# Binding the Trp-rich loops of DNA polymerase III subunit epsilon

The surface covered by this 82-residue minibinder is made mostly of loops, which display tryptophans, a tyrosine, prolines, lysines and exposed backbone. It belongs to DNA polymerase III subunit epsilon, the proofreading subunit of the bacterial replicative polymerase. All structures and binding effects here come from computation, not measurement.

Target sequence: MYLFFDTETTGLPKSWKAPVTDLGNWPHIVQIAWAIFDEDGKRIAFHDYIIKPEDFVIPESATAIHGISTARALKKGRPAAEVLKEFSGAILDATRLVAHNLDFDEKMVRVELLRQGMPDVLGTIPMPKICTMKNSTAYCKIPGPYGDKWPKLSELHIKLFEVDFEDQHNAASDVLCCAKCFFELKRHSVICDSLSVPS

Starting binder: MELRFTREEFEELEKLALRQIRADHAGDPERRRRAERALKRLKALFKREGDDVVLDTDEYDLTLDEIEVLEDIKMIWQIRNQ

Predicted starting complex, target first:
Amino acid sequence: MYLFFDTETTGLPKSWKAPVTDLGNWPHIVQIAWAIFDEDGKRIAFHDYIIKPEDFVIPESATAIHGISTARALKKGRPAAEVLKEFSGAILDATRLVAHNLDFDEKMVRVELLRQGMPDVLGTIPMPKICTMKNSTAYCKIPGPYGDKWPKLSELHIKLFEVDFEDQHNAASDVLCCAKCFFELKRHSVICDSLSVPS
Amino acid sequence: MELRFTREEFEELEKLALRQIRADHAGDPERRRRAERALKRLKALFKREGDDVVLDTDEYDLTLDEIEVLEDIKMIWQIRNQ
Repeated sequence: MYLFFDTETTGLPKSWKAPVTDLGNWPHIVQIAWAIFDEDGKRIAFHDYIIKPEDFVIPESATAIHGISTARALKKGRPAAEVLKEFSGAILDATRLVAHNLDFDEKMVRVELLRQGMPDVLGTIPMPKICTMKNSTAYCKIPGPYGDKWPKLSELHIKLFEVDFEDQHNAASDVLCCAKCFFELKRHSVICDSLSVPS
Repeated sequence: MELRFTREEFEELEKLALRQIRADHAGDPERRRRAERALKRLKALFKREGDDVVLDTDEYDLTLDEIEVLEDIKMIWQIRNQ
């Protein structure tokens, strides 16, 4: 069971090197989406939730990227604790965790679990965690100022399928695109996800 | 190794690197001042070439503090351009 996920947030952390326990360093989740795929690459479940901002506002600069204003999130969002309880259940049932730029999205979930006083299931449960961004950097071979650039999800999609995808910067669209890219990378033997089968 | 950024790009990277230095060393003013000095020295090593700034790291014996700050700049660039 593959669990794909993506988050939209209020911005970037002050420091990328800070521990997840430094809560003031990290932004807030404003949207989380996840999808569950079986071993054959068939989608089993899909979830998309806006998070109700309880002690923060969503900056206009963040809204410009993902379209979620503070007003929209207050009206349509669900409490973070409720959504994270559902997501934690999905994590416990998964055998592999996948995201594009997984390090950031994992840290954002862990930070919010700590803010809510909930178990840090991502920090304590061992499972393969697969980043489509880092695992496709050499495949994409996009020049940067000092080596290969980390590909955007859209750049990876164009590399694999020669076209771009629609509705970017929406966690729901991005998570499904990430899943599509992951299975294509796996078919091309760019990603190896060997996991022990139950004996 | 040659590092090349546009001047505008580097100004933004410097701003973000300084913010990270201050967060990283909030409880240690001496280490913060060392890192800030390293950023200033590193900035001075970049040469202007038209709209770009360029550093060839093979031309200089960078200190450990300067190397650490340079790695922070590279990471910030990657994050902003992914």

The binder's helix 1 lies against the target loop from Pro13 to Lys17, while strand 1 meets target Pro145 and Tyr146. Helix 3 spans both regions, reaching target Trp16 and Trp150. Each variant is built on and compared with the reference, meaning the best design so far.

## Helix 1 and the Pro13 loop

In silico, Ala23Gln should leave affinity about where it is. Alanine only grazes target Lys14 and Ser15, whereas glutamine rests against both and hydrogen bonds to target Asp22. The extra contacts may merely repay the cost of ordering and desolvating a flexible side chain. The starting design remains the reference.

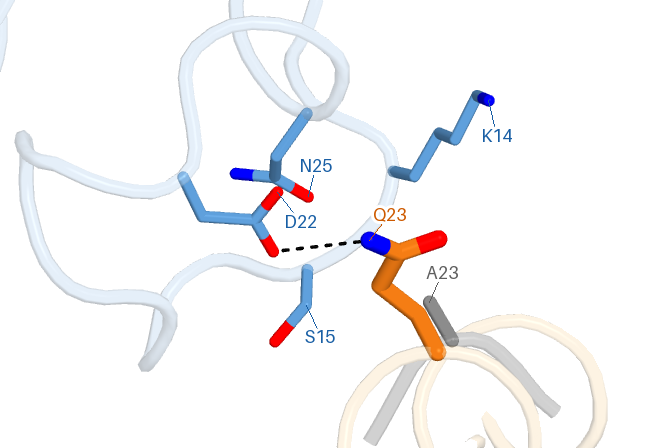
Ala23Gln beside target Lys14, Ser15 and Asp22, with the old side chain gray, the new one orange and target residues blue. These views use one predicted model apiece and draw its polar contacts as dashes; the text follows the consensus of the predictions, so the two can differ.

The predicted binding verdict for Arg19Ala is steady. Arginine's hydrogen bond to the backbone of target Pro13 disappears, and alanine finds no lasting partner, while binder Met1 settles against target Tyr146. That exposed hydrogen bond seems to be worth little. The reference keeps Arg19.

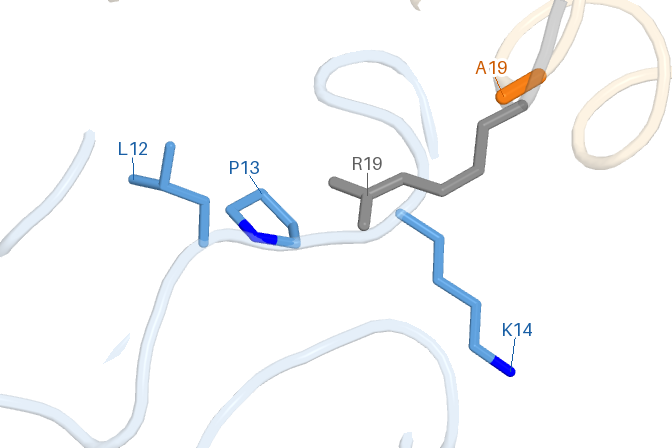
Arg19Ala near target Leu12, Pro13 and Lys14.

## Helix 3 and the tryptophans

Gln78Tyr with Asn81Glu comes out as a predicted loss. Binder Gln78 normally lies against target Tyr146, Lys149 and Trp150 and hydrogen bonds to the backbone of Asp148 and Trp150, while the backbone of binder Asn81 bonds to target Lys149. The variant cannot be placed reliably. Losing the glutamine amide is a plausible cause, but either substitution could contribute, and neither is kept.

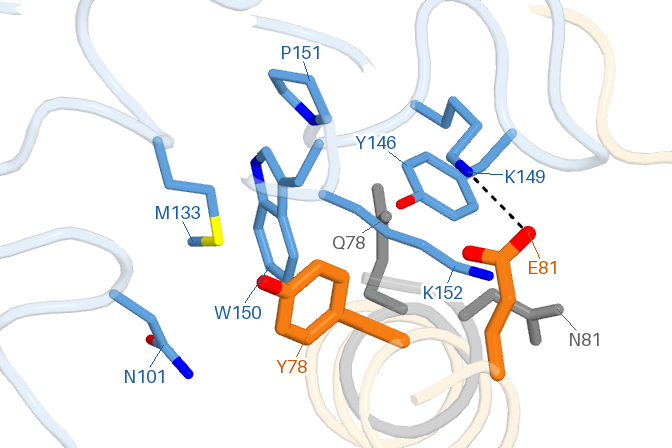
Gln78Tyr and Asn81Glu with target Tyr146, Lys149 and Trp150.

Carrying Ile79Phe, the design is predicted to bind more strongly than the reference. Isoleucine contacts target Trp16, but phenylalanine reaches both Trp16 and Trp150, and binder Ala23 also gains contact with target Lys14. The larger ring probably buries more nonpolar surface by bridging the two loops. This variant becomes the reference.

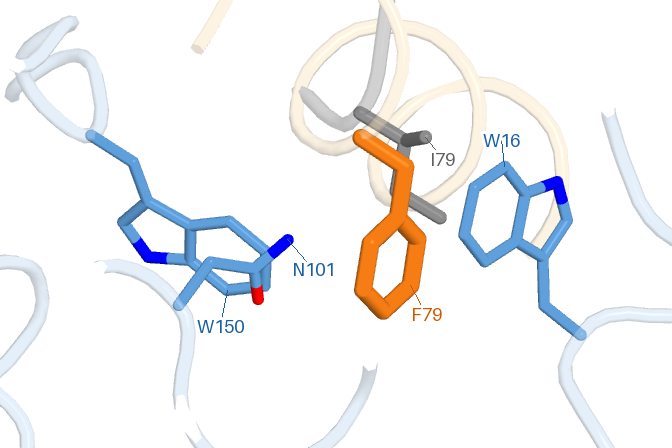
Ile79Phe with target Trp16, Asn101 and Trp150.

In silico, Arg19Tyr with Phe79Tyr should lower affinity sharply. In the reference, binder Arg19 leans on target Lys14 and binder Phe79 touches both tryptophans. No dependable binding mode emerges for the pair, which is dropped. Position 19 tolerates alanine, so suspicion falls on position 79, though this variant cannot separate them.

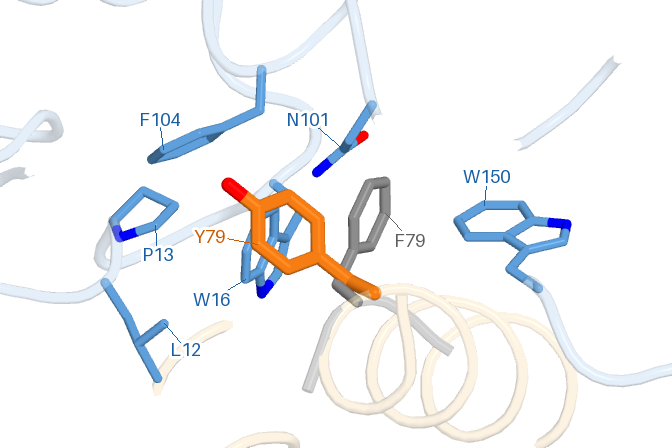
Phe79Tyr laid onto the earlier design's pose, near target Trp16, Phe104 and Trp150.

## Strand 1 and the polar contacts

For Phe5Ile, the computed verdict is much worse binding. Phenylalanine lies against target Pro145, and with isoleucine the binder's placement becomes uncertain. Aromatic faces pair well with proline rings, so a flat ring may matter here more than hydrophobicity alone. Phe5 stays.

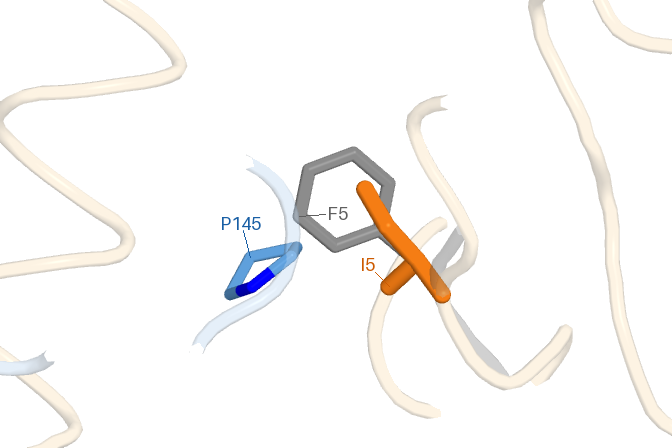
Phe5Ile superimposed on the earlier design's pose, beside target Pro145.

Gln78Asp registers as a predicted loss. The binder adopts a different pose, in which aspartate touches target Trp150 but lacks glutamine's contact with Lys149 and its bonds to the backbone of Asp148 and Trp150. Aspartate is shorter and has no side-chain hydrogen bond donor, which probably explains why it cannot stand in. Gln78 is retained.

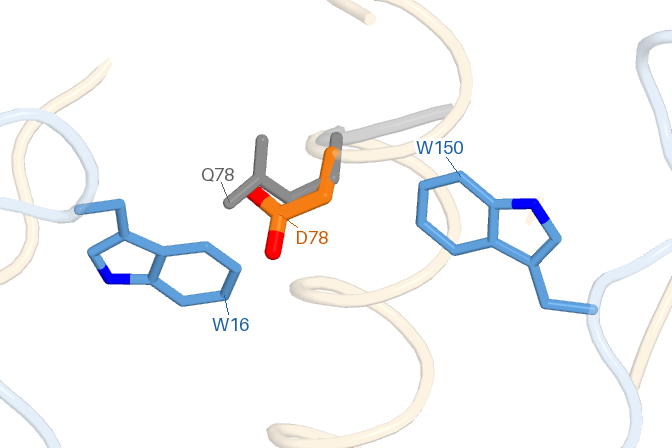
Gln78Asp with target Trp16 and Trp150, the old binder laid onto the new pose.

With Asp24Arg and Asp72Leu, the binder is expected to be far weaker than the reference. Both aspartates form salt bridges with target Lys17, and Asp24 also hydrogen bonds to target Ser15. The variant has no trustworthy pose, but removing both negative charges and adding a positive one near a lysine is a likely problem. The individual effects are unresolved, and both aspartates stay.

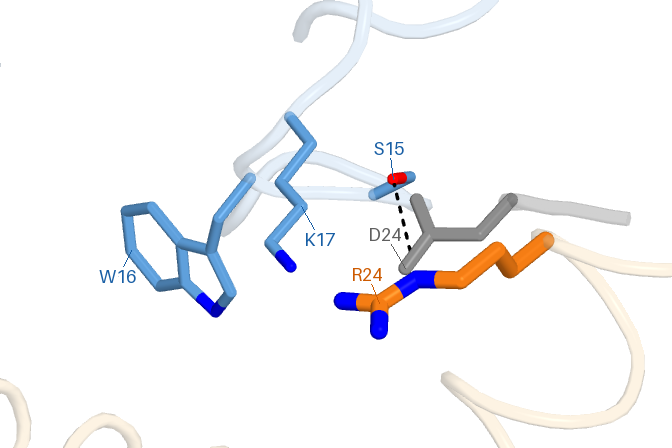
Asp24Arg near target Ser15, Trp16 and Lys17.

## Around Trp150 and Tyr146

In silico, Phe79Tyr alone should greatly lower affinity. Where phenylalanine spans target Trp16 and Trp150, tyrosine yields no well-defined complex. The only difference is a hydroxyl, which may crowd the site or be buried without a partner. This substitution is enough to account for the earlier loss alongside Arg19Tyr, and the reference is unchanged.

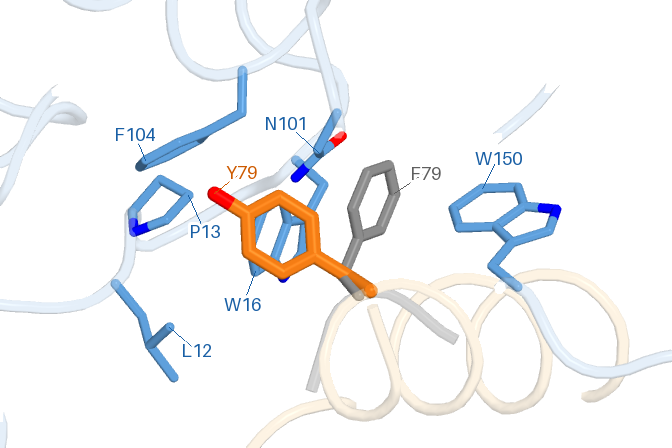
Phe79Tyr overlaid on the earlier design's pose, among target Leu12, Trp16, Phe104 and Trp150.

The modelled verdict on Lys74Gln with Gln78Phe is much worse binding. Binder Lys74 normally rests on target Tyr146, while binder Gln78 supplies bonds to the target backbone that a phenyl ring cannot make. The new contacts are too uncertain to read, so the loss cannot be divided between the substitutions. Both are discarded.

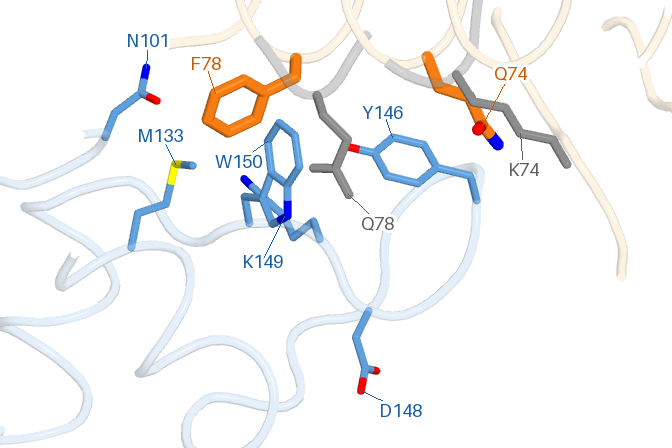
Lys74Gln and Gln78Phe with target Tyr146, Asp148, Lys149 and Trp150.

Leu3Lys with Asp24Gln comes out as a large predicted loss, with no reliable placement. One substitution puts a charge where leucine meets target Tyr146. The other removes a charge from a residue that pairs with target Lys17 and bonds to Ser15. Either could do the damage, and neither carries forward.

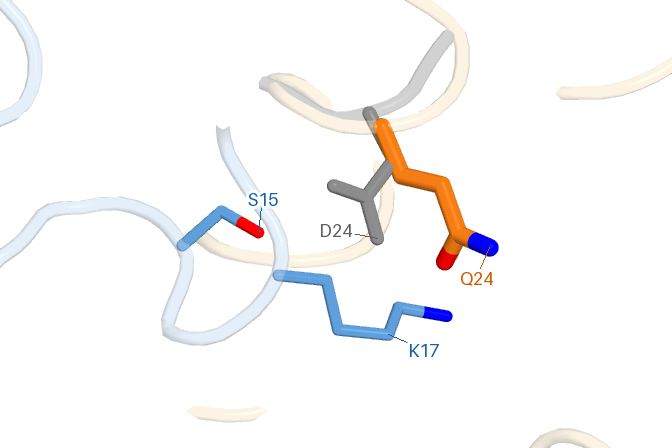
Asp24Gln laid onto the earlier design's pose, beside target Ser15 and Lys17.

Carrying Gln78Trp, the binder is predicted to be much weaker than the reference. No convincing pose replaces the one in which glutamine bonds to the backbone of target Asp148 and Trp150. Every variant at this position, whether acidic or aromatic, fares worse, suggesting that the site needs glutamine's particular reach and amide group. Gln78 stays.

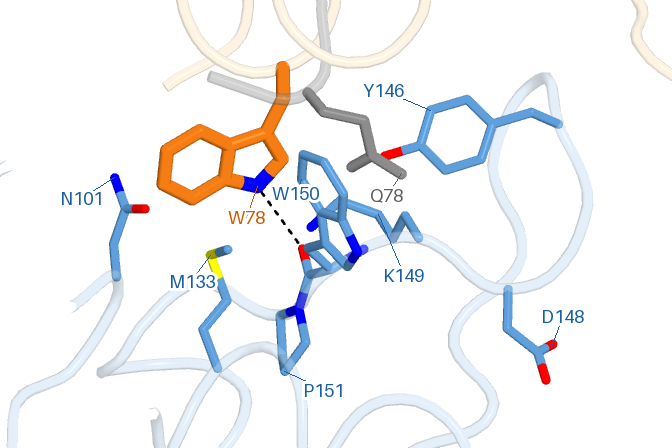
Gln78Trp near target Tyr146, Asp148, Lys149 and Trp150.

## Strand 1 and the end of helix 3

In silico, Leu3Val should raise affinity substantially. Valine touches target Tyr146 just as leucine does, but binder Arg4 now forms a backbone-to-backbone hydrogen bond with target Pro145. Binder Asp72 also packs against target Lys17, while binder Ala23 loses contact with target Lys14. Valine is smaller and favors strand geometry, so it may let the strand sit closer to the loop. This is the new reference.

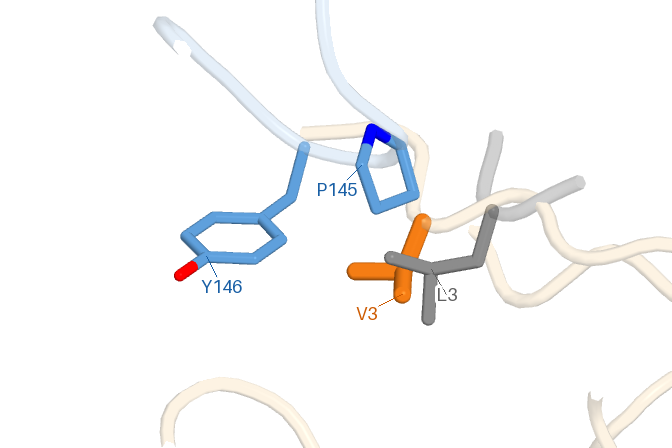
Leu3Val beside target Pro145 and Tyr146.

On this background, the computed verdict for Phe79Tyr is again much worse binding. Phenylalanine's contacts with target Trp16 and Trp150 give way to an uncertain pose. The altered strand apparently cannot compensate for the hydroxyl, and Phe79 stays.

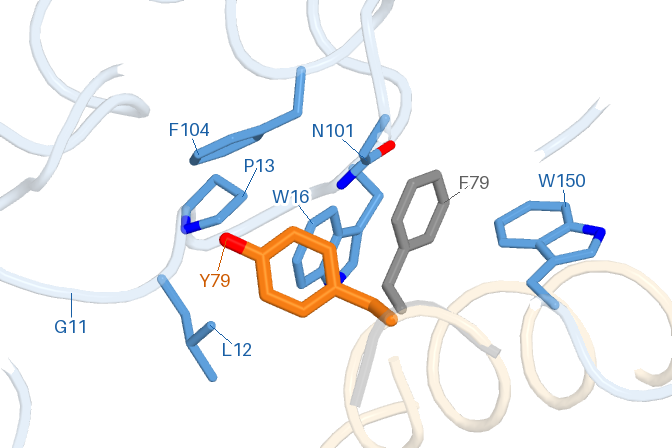
Phe79Tyr placed on the earlier design's pose, with target Gly11, Trp16, Phe104 and Trp150.

Met1Tyr with Arg80Leu registers as a predicted gain. Methionine only brushes target Tyr146, whereas tyrosine packs against it. At binder position 80, both arginine and leucine contact target Leu12, but leucine offers it an uncharged, nonpolar neighbor. Either change could help, and both enter the reference together.

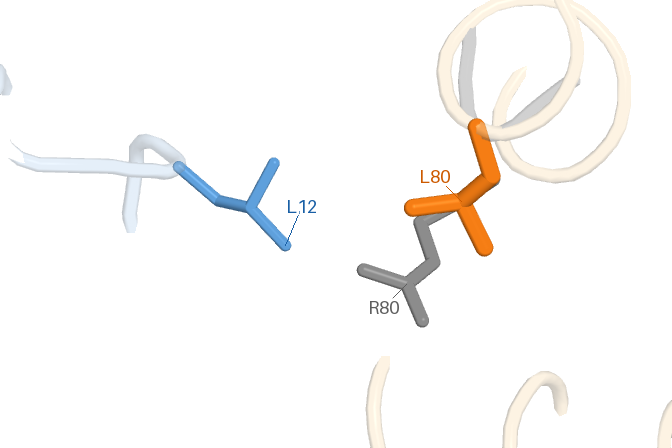
Arg80Leu beside target Leu12.

With Gln82Asp, the binder is expected to be far weaker than the reference. Glutamine lies against target Asn101, Met133 and Trp150. Aspartate hydrogen bonds to Asn101 and still touches Met133, but loses Trp150. Elsewhere, binder Val3 leaves target Tyr146, and binder Gln78 loses its bond to the backbone of target Asp148. New contacts from the backbone of binder Lys74 to target Tyr146, and from binder Phe79 to target Asn101, apparently do not make up the difference. Gln82 is retained.

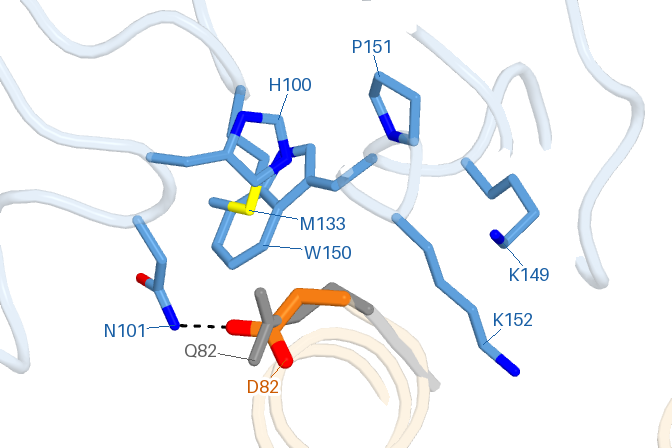
Gln82Asp with target Asn101, Met133 and Trp150.

## The whole interface

The best design overall carries Met1Tyr, Leu3Val, Ile79Phe and Arg80Leu. It has a confidently modelled interface and is predicted to bind far better than the start.

Final binder: YEVRFTREEFEELEKLALRQIRADHAGDPERRRRAERALKRLKALFKREGDDVVLDTDEYDLTLDEIEVLEDIKMIWQFLNQ

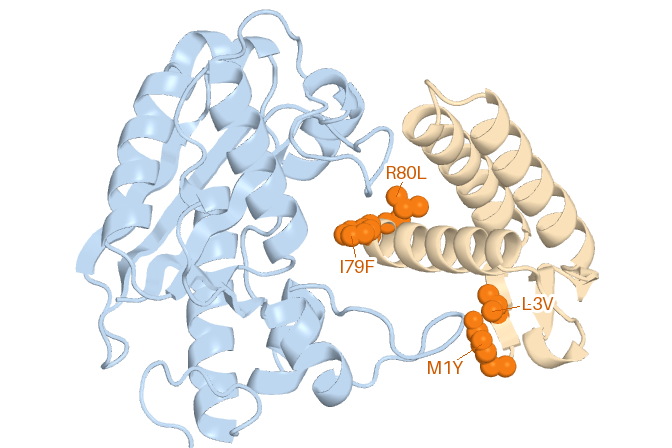
The final complex, with the target pale blue, the binder pale orange and side chains that differ from the start as orange spheres.

On helix 3, the predictions favor Phe79 bridging target Trp16 and Trp150, Gln78 bonding to the target backbone, and Gln82 reaching target Trp150. On strand 1, they favor a compact valine at position 3 and an aromatic ring at position 5 against target Pro145. Acidic residues at binder positions 24 and 72 appear to suit target Lys17, although that evidence comes from paired substitutions, as does the support for Tyr1 and Leu80. Binder positions 19 and 23 look more forgiving.

The predictions argue against a hydroxyl on the ring at 79, aspartate or aromatics at 78, aspartate at 82, isoleucine at 5, and stripping the negative charge from around target Lys17.